Shaping an antibody interface against a nucleotidyltransferase domain-containing protein

The starting design is an antibody Fv, a heavy and a light variable domain, set against a nucleotidyltransferase domain-containing protein from Bacillota. All structures and binding outcomes here are computed, and none has been tested by experiment.

Target: MQANLSEARNNLKNKLLANACVVISEIQKANLNNLLEIGLFGSLACNTFTCNSDADIYLVFDESIPDRTVKGMLRSIAEENNCDIVFINSSSLYKDNPDLLAAEILKNRIILWRKC

Starting design: VH: QVQLQQSDAELVKPGASVKISCKASGYTFTSYGMHWAKQKPEQGLEWIGYIDPGSGGTKYNEKFKGKATLTADKSSSTAYMQLNSLTSEDSAVYFCKRSKGSHWGQGTTLTVSS VL: DIQMTQSPASLSVSVGETVTITCRASENVYAQLAWYQQKQGKSPQLLVYAASVLADGVPSRFSGSGSGTQYSLKINSLQSEDFGSYYCQHKYQIPRTFGGGTRLEIK

Predicted starting complex, target first:
């Protein structure tokens, strides 16, 4: 019984990660010039996810986030793969008094890709 | 295998109400939203609305507010759409569709006949 | 509401030809656009989402493109199973309106 419950939770975690991997792959195909970092945050990153959770993906950009057309394309990809996606520039992420979004990301983020 | 099984065709009189069901199987019902669409003969598709089965939260096309009510029963993995105050304009095929992928119900034909 | 205008409304073509169907939005939908195929008597099936991403299992002869208010679905080397109706849908805001459809018929 306990092994079956642990296996079921691992299967859900792997599903959420697989969904995120598809989204990340499609993002990388877009060759976004100023993309610095891709990672996970929120319930998946904190290991507090439930059967109702989506994978929360964040993208960090140098200087400015993408225009609305690029963001719209990325949101549509995320929605189709049961993921939430957010965009932040590095100056907003690392400022001395981070806003709510930056604080949420930094709390327990998992970095999946970073520009060297 | 993901399946969405809709209830059988309905023949009803004007002024009545009908409740169309969409029973989900092969996936976790509460993990995906459920959309509803209307298709009249010789006409295109109209989006009716959406329900989040986990929370019960809904969003509607303004055209269908008051006409359609979306609900979901987590215990039976079934989404419902109730259509009220039926007129001949409501005669159509109605589809449920899961939010991700290409998973549609088979359609439910509603005929409103005087 | 955002209106989606498809053209042509119908098209008569032969197997092996290349077809382009267009969809014009009344305002920018920021690439949040899907294409569906519907065979007579069947439910619609997703072909393309995010304007250009092919859905799982869709043959590579299908492709989507466009941005802003103008989007296209292209079918290269048409096959007999490709005849049917095609719809675009924006997913930018509520309501998520469909185009009026394009019926693709064998010549």
């Amino acid at each position: 019984m306990q092994a079956n419950l642990s296996e079921a939770r691992n299967n859900l975690k792997n599903k959420l990660l697989a969904n995120a991997c598809v989204v990340i792959s499609e993002i990388q195909k877009a060759n976004l010039n100023n993309l610095l970092e891709i990672g996970l945050f929120g319930s998946l990153a904190c290991n507090t996810f439930t059967c109702n959770s989506d994978a929360d993906i964040y993208l960090v950009f140098d200087e400015s986030i993408p225009d609305r057309t690029v963001k719209g394309m990325l949101r549509s990809i995320a929605e189709e793969n049961n993921c939430d996606i957010v965009f932040i520039n590095s100056s907003s992420l690392y400022k001395d008094n981070p806003d709510l979004l930056a604080a949420e990301i930094l709390k327990n983020r998992i970095i999946l890709w970073r520009k060297c | 295998q993901v399946q969405l099984q809709q209830s059988d065709a309905e023949l009803v009189k004007p002024g009545a109400s009908v409740k169309i069901s969409c029973k989900a199987s092969g996936y976790t019902f509460t993990s995906y939203g459920m959309h509803w669409a209307k298709q009249k003969p010789e006409q295109g598709l109209e989006w009716i609305g959406y329900i989040d089965p986990g929370s019960g939260g809904t969003k509607y096309n303004e055209k269908f507010k008051g006409k359609a009510t979306l609900t979901a029963d987590k215990s039976s993995s079934t989404a419902y759409m109730q259509l009220n105050s039926l007129t001949s304009e409501d005669s159509a095929v109605y589809f449920c569709k899961r939010s991700k992928g290409s998973h549609w119900g088979q359609g439910t034909t509603l005929t409103v006949s005087s | 509401d955002i209106q989606m205008t498809q053209s042509p409304a119908s098209l008569s073509v032969s197997v092996g030809e290349t077809v382009t169907i267009t969809c014009r939005a009344s305002e920018n939908v920021y690439a949040q656009l899907a294409w569906y195929q519907q065979k007579q008597g069947k439910s619609p099936q997703l072909l393309v989402y995010a304007a250009s991403v092919l859905a799982d299992g869709v043959p590579s002869r299908f492709s989507g493109s466009g941005s802003g208010t103008q989007y296209s679905l292209k079918i290269n080397s048409l096959q007999s199973e490709d005849f049917g109706s095609y719809y675009c849908q924006h997913k930018y805001q509520i309501p998520r309106t469909f185009g009026g459809g394009t019926r693709l018929e064998i010549k």

Numbering runs sequentially along each chain, and antibody residues are marked heavy or light. The light chain lies along a helical stretch of the target, from Arg68 to Glu80. Light Tyr30 and Tyr92 hydrogen-bond to target Arg68, while light Lys91 and Arg96 form salt bridges with target Glu80 and Glu79, respectively. Heavy CDR-H1 reaches a target loop at Cys51 and Asn52, and CDR-H3 sits by target Glu80 to Asn82.

If heavy S31V and light Y49N were adopted, would they be worth keeping? Prediction: No, binding declines.

In the starting design, heavy Ser31 hydrogen-bonds to the backbone of target Cys51, and framework residue light Tyr49 rests against target Ile77 and Glu80. Valine has no hydroxyl and asparagine no ring, so either could be costly. The variant has no reliable pose to check this against.

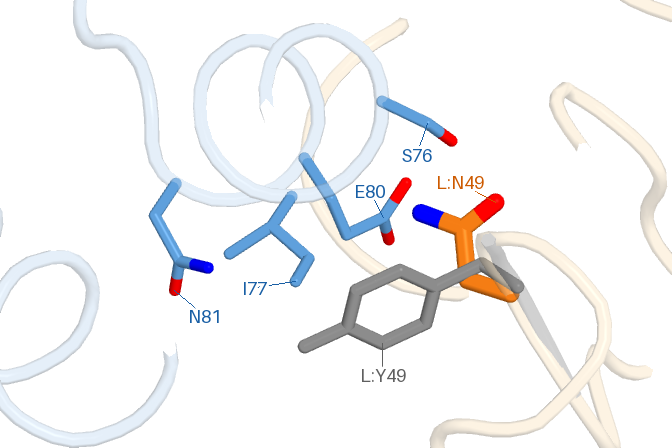
Light Y49N, laid onto the earlier design's pose near target Ile77 and Glu80, with the old side chain gray, the new one orange and target residues blue. Here and below, any dashes link polar atoms that lie close in one sampled model; some don't hold up in repeat predictions, and the text doesn't count them.

Should heavy K100Q with light R96S be considered a gain-of-binding variant? Prediction: No, it loses binding.

Heavy Lys100 in CDR-H3 lies against target Glu80, Asn81 and Asn82 and hydrogen-bonds to target Asn19. Light Arg96 in CDR-L3 pairs with target Glu79. Removing positive charge beside these glutamates plausibly hurts, though the variant's placement is uncertain.

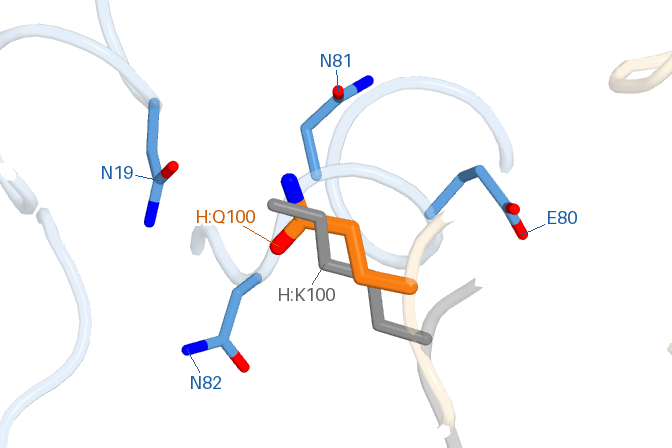
Heavy K100Q with target Asn19, Glu80, Asn81 and Asn82.

Are heavy Y32F and light Y30D together predicted to strengthen or weaken binding? Prediction: They weaken it.

Heavy Tyr32 in CDR-H1 touches target Asn82, and light Tyr30 in CDR-L1 covers target Arg68 and Thr69. Aspartate might seem a natural partner for arginine, but it gives up that broad surface, while phenylalanine drops a hydroxyl. With no dependable pose, the cause remains open.

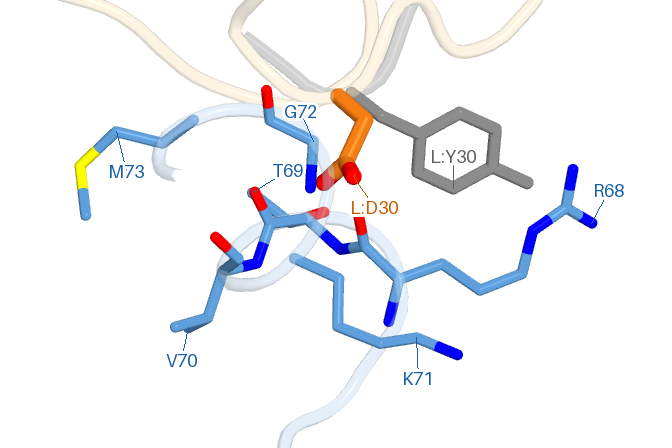
Light Y30D, laid onto the earlier design's pose near target Arg68, Thr69 and Met73.

Would heavy S99H and light Y92E be worth keeping if adopted? Prediction: Yes, binding improves greatly.

Light Glu92 in CDR-L3 turns a hydrogen bond with target Arg68 into a salt bridge, although light Tyr30 loses its own bond to that arginine. Heavy His99 in CDR-H3 only grazes target Glu79, as the serine grazed target Glu80. Nearby, heavy Ser31 shifts to target Asn52 and heavy Tyr32 gains a hydrogen bond to target Asp54. The new charge pair is a likely contributor, and both changes are carried forward.

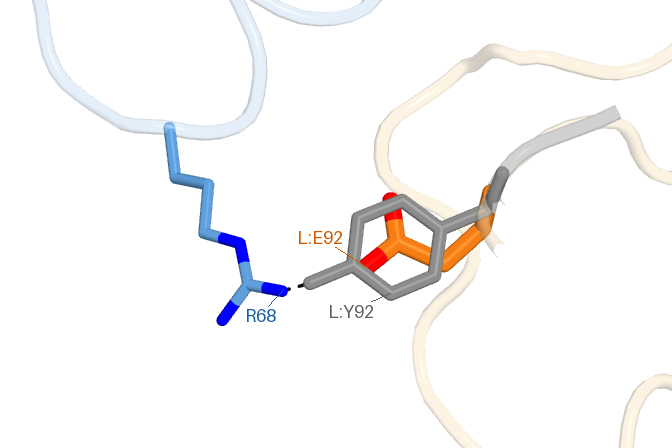
Light Y92E with target Arg68.

Does heavy S31E with light Y49Q count as a gain-of-binding variant? Prediction: No, it loses a great deal of binding.

In the best design so far, heavy Ser31 hydrogen-bonds to the backbone of target Asn52, and light Tyr49 adds a hydrogen bond to target Asn81 to its packing. Glutamate may be too large or too negative for this loop, and glutamine cannot supply a flat ring. No trustworthy pose emerges.

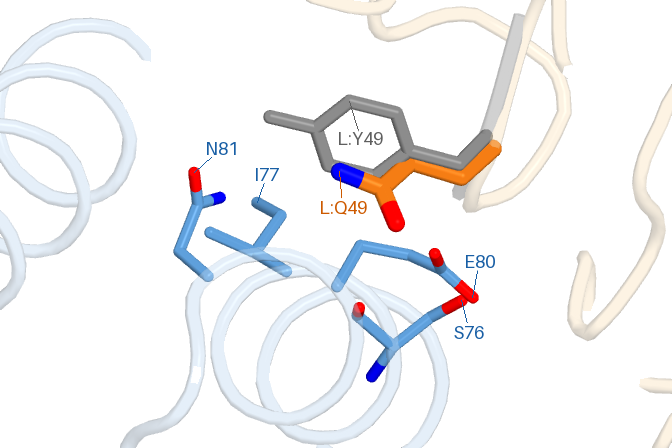
Light Y49Q, laid onto the earlier design's pose near target Ile77, Glu80 and Asn81.

Is the variant with light A31L and Q93R predicted to strengthen or weaken binding? Prediction: It strengthens it.

Light Ala31 in CDR-L1 touches target Met73, and the longer leucine also reaches target Thr69, probably covering the helix better. Light Gln93 has no lasting contact, and its replacement puts a positive charge near target Arg68, which does not explain a gain. Both changes join the best design so far.

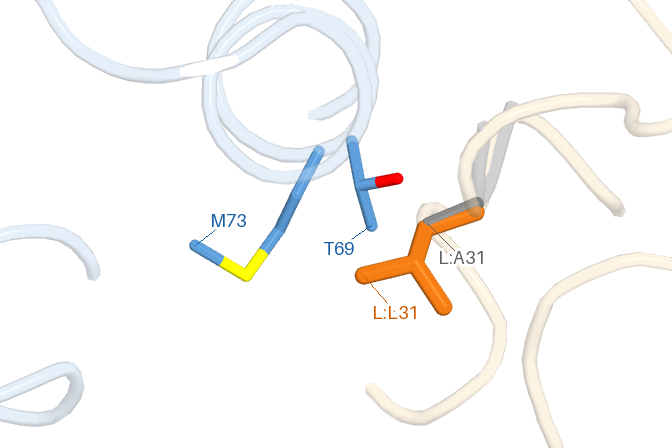
Light A31L with target Thr69 and Met73.

If light A50S and R96D were adopted, would binding benefit? Prediction: No, it declines sharply.

Light Ala50 in CDR-L2 sits on target Met73 and Ile77, a nonpolar patch that may not welcome a hydroxyl. Aspartate at light 96 would replace the salt bridge to target Glu79 with repulsion. Both are inferences, since the variant cannot be placed with confidence.

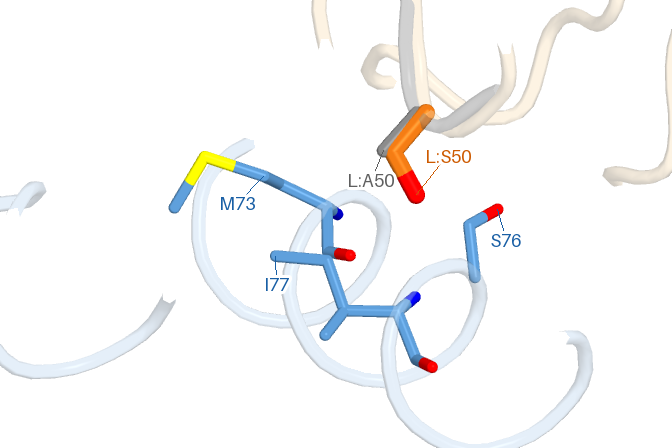
Light A50S, laid onto the earlier design's pose near target Met73 and Ile77.

Should heavy Y32I with light Y30F be considered a gain-of-binding variant? Prediction: No, it loses binding.

Heavy Ile32 gives up the hydrogen bond to target Asp54 and only brushes target Asn82. Light Phe30 still covers target Arg68 and Thr69 and makes a backbone hydrogen bond with target Met73, but lacks the bond that tyrosine is making to Arg68 in the best design so far. Either missing hydroxyl could matter.

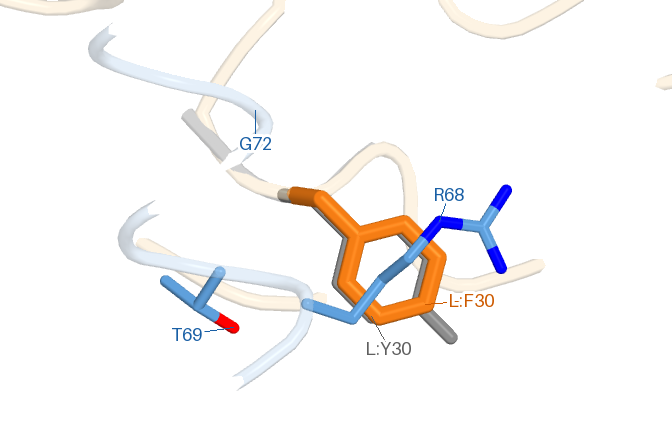
Light Y30F with target Arg68, Thr69 and Gly72.

Are heavy Y32K and light V53I predicted to strengthen or weaken binding? Prediction: They strengthen it.

Heavy Lys32 makes a salt bridge with target Asp54 where tyrosine made a hydrogen bond. Light Ile53 in CDR-L2 meets target Glu26 and Ile77 as valine did, with a little more bulk. Heavy Thr28 loses its packing against target Asn52, but the charge pair may outweigh that. Both changes are kept.

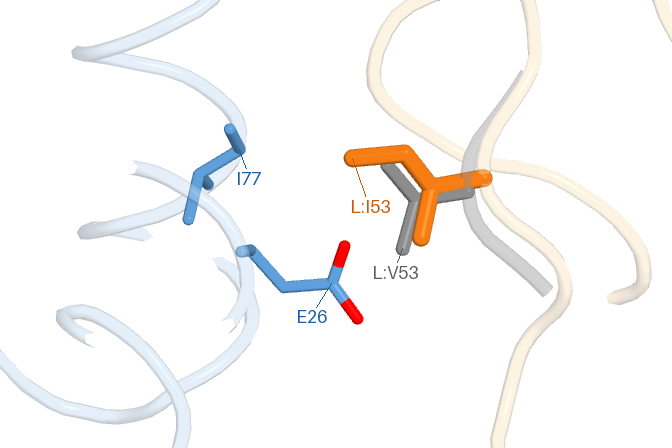
Light V53I with target Glu26 and Ile77.

If heavy T28G and light Y30N were adopted, would they be worth keeping? Prediction: Not especially; binding barely changes.

Heavy Gly28 in CDR-H1 loses threonine's packing on target Cys51 but still hydrogen-bonds to it, backbone to backbone. Light Asn30 stays against target Arg68 and Thr69 and adds hydrogen bonding to Thr69. Gains and losses may cancel, and the best design so far is unchanged.

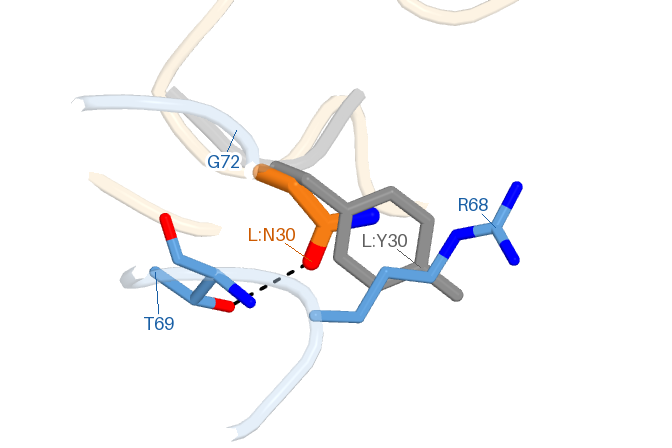
Light Y30N with target Arg68, Thr69 and Gly72.

Does light I53V with E92Y qualify as a gain-of-binding variant? Prediction: No, it loses binding heavily.

These reversions trim the side chain facing target Glu26 and Ile77 and remove the charge paired with target Arg68. The charge looks like the greater sacrifice, but no reliable pose is available to confirm it.

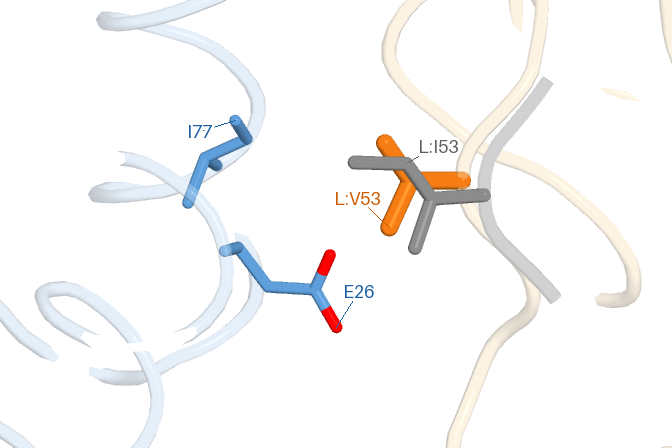
Light I53V, laid onto the earlier design's pose near target Glu26 and Ile77.

Is the variant with heavy K32I and light Y49F predicted to strengthen or weaken binding? Prediction: It weakens it.

Heavy Ile32 loses the salt bridge to target Asp54 and finds no steady partner. Light Phe49 preserves the packing on target Ile77 and Glu80 but cannot hydrogen-bond to target Asn81. Nonpolar replacements seem a poor match for these polar partners.

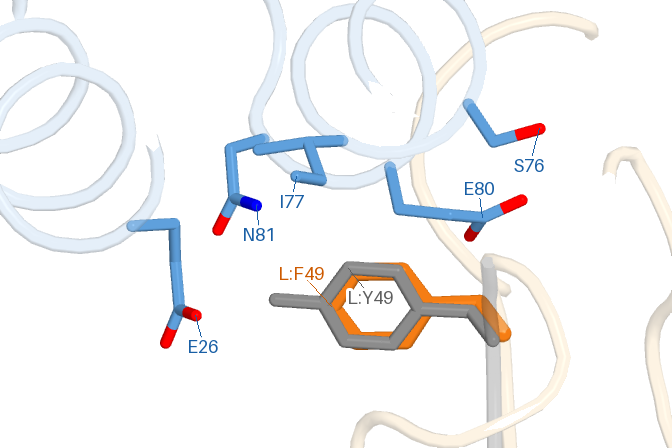
Light Y49F with target Ile77, Glu80 and Asn81.

Would heavy K32M and light R96S be worth adopting? Prediction: No, binding declines.

Methionine has roughly lysine's reach without its charge, and heavy Met32 merely skims target Asn82 instead of pairing with target Asp54. Light Ser96 loses hold of target Glu79. Heavy His99 picks up a hydrogen bond to that glutamate, apparently too little to compensate.

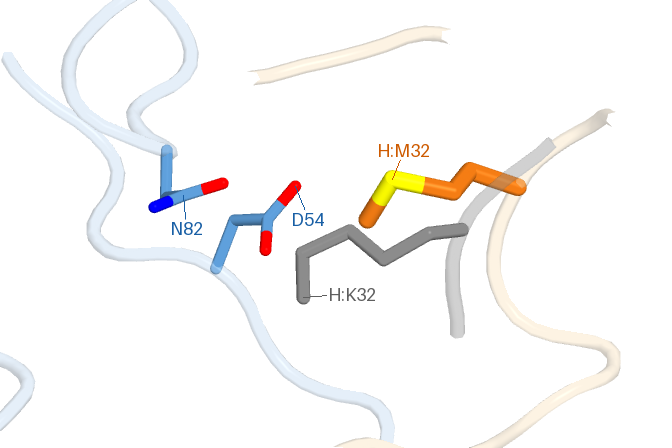
Heavy K32M with target Asp54 and Asn82.

Should light Y30Q with E92Y be considered a gain-of-binding variant? Prediction: No, it loses much of its binding.

Light Gln30 hydrogen-bonds to target Thr69 but no longer lies against target Arg68, and light Tyr92 offers that arginine a hydrogen bond in place of a salt bridge. Loosening the hold on Arg68 from both positions may explain the size of the drop.

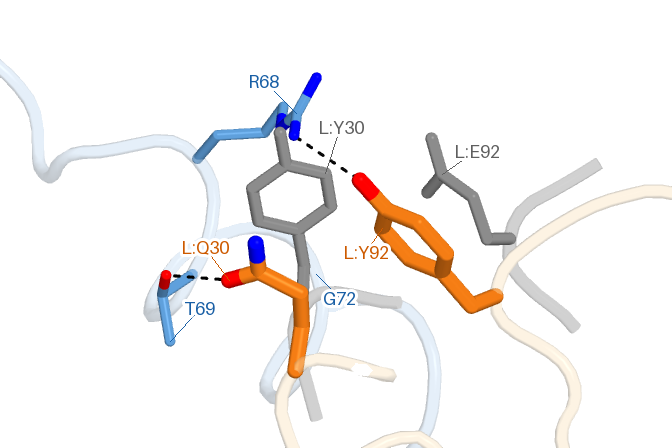
Light Y30Q and E92Y with target Arg68, Thr69 and Gly72.

Are heavy G101V and light Y30G predicted to strengthen or weaken binding? Prediction: They weaken it greatly.

Heavy Val101 in CDR-H3 keeps the backbone hydrogen bond to target Glu79 and touches target Asn82, while heavy Lys100 loses its contact there. Light Gly30 has no side chain to cover target Arg68 and Thr69. That lost surface may be responsible, as may a rearranged CDR-H3.

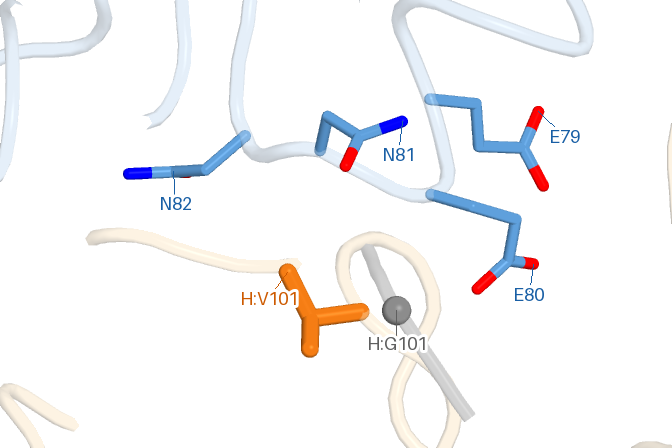
Heavy G101V with target Glu79, Glu80 and Asn82.

If heavy H99K and light Y49R were adopted, would they be worth keeping? Prediction: No, binding falls steeply.

Heavy His99 now rests against target Glu79, and light Tyr49 against target Ile77 and Glu80. Positive charges look attractive here, but light Lys91 and Arg96 already engage these glutamates, and the rings may fit better. Without a credible pose, this is conjecture.

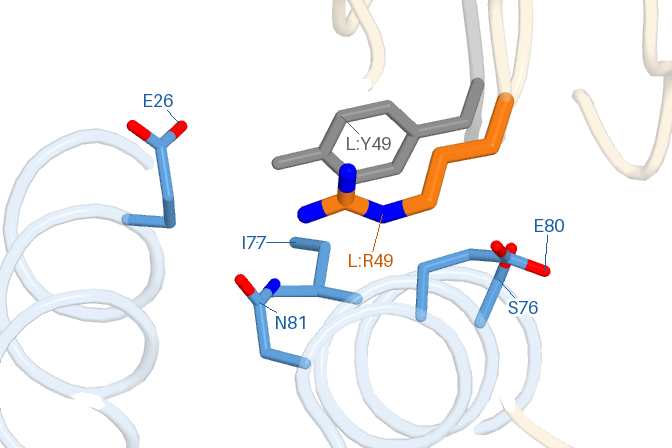
Light Y49R with target Ile77, Glu80 and Asn81.

Is heavy H99R with light E92Y a gain-of-binding variant? Prediction: No, it loses binding.

Heavy Arg99 hardly reaches target Glu79 and forms no salt bridge. Light Tyr92 again trades the charge pair with target Arg68 for a hydrogen bond. Every variant that restores this tyrosine fares worse, which points to the glutamate's value, although each carries another change.

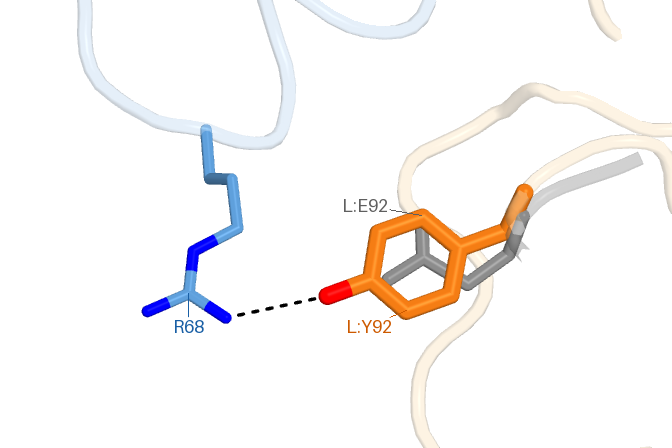
Light E92Y with target Arg68.

The best design overall carries heavy Y32K and S99H with light A31L, V53I, Y92E and Q93R. Its modelled interface is confident, and it is predicted to bind far better than the starting design.

Final design: VH: QVQLQQSDAELVKPGASVKISCKASGYTFTSKGMHWAKQKPEQGLEWIGYIDPGSGGTKYNEKFKGKATLTADKSSSTAYMQLNSLTSEDSAVYFCKRHKGSHWGQGTTLTVSS VL: DIQMTQSPASLSVSVGETVTITCRASENVYLQLAWYQQKQGKSPQLLVYAASILADGVPSRFSGSGSGTQYSLKINSLQSEDFGSYYCQHKERIPRTFGGGTRLEIK

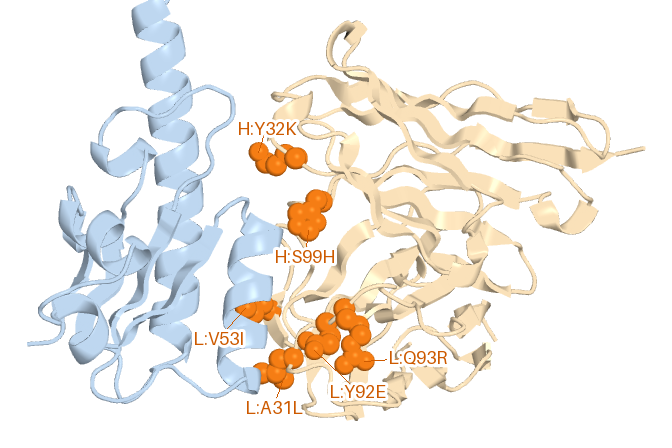
The final complex, with the target pale blue, the binder pale orange and side chains that differ from the start as orange spheres.

The predictions favor charges with specific partners. Glutamate at light 92 meets target Arg68, and lysine at heavy 32 meets target Asp54. Lysine at heavy 100 bridges target Asp54 and Asp84, while lysine at light 91 and arginine at light 96 hold the acidic patch of target Glu79 and Glu80.

Along the target's helical surface, they favor leucine at light 31 against Thr69 and Met73, isoleucine at light 53 against Glu26 and Ile77, and tyrosine at light 49, which both packs and hydrogen-bonds. Light 30 appears to need a side chain covering target Arg68 and Thr69, as tyrosine and asparagine do. Histidine at heavy 99 and serine at heavy 31 are preferred to the later substitutes tried.

The predictions argue against removing or reversing the paired charges, replacing light Tyr49, or adding positive charge merely because a glutamate is near. Because every variant combines changes, these preferences for single positions remain inferences.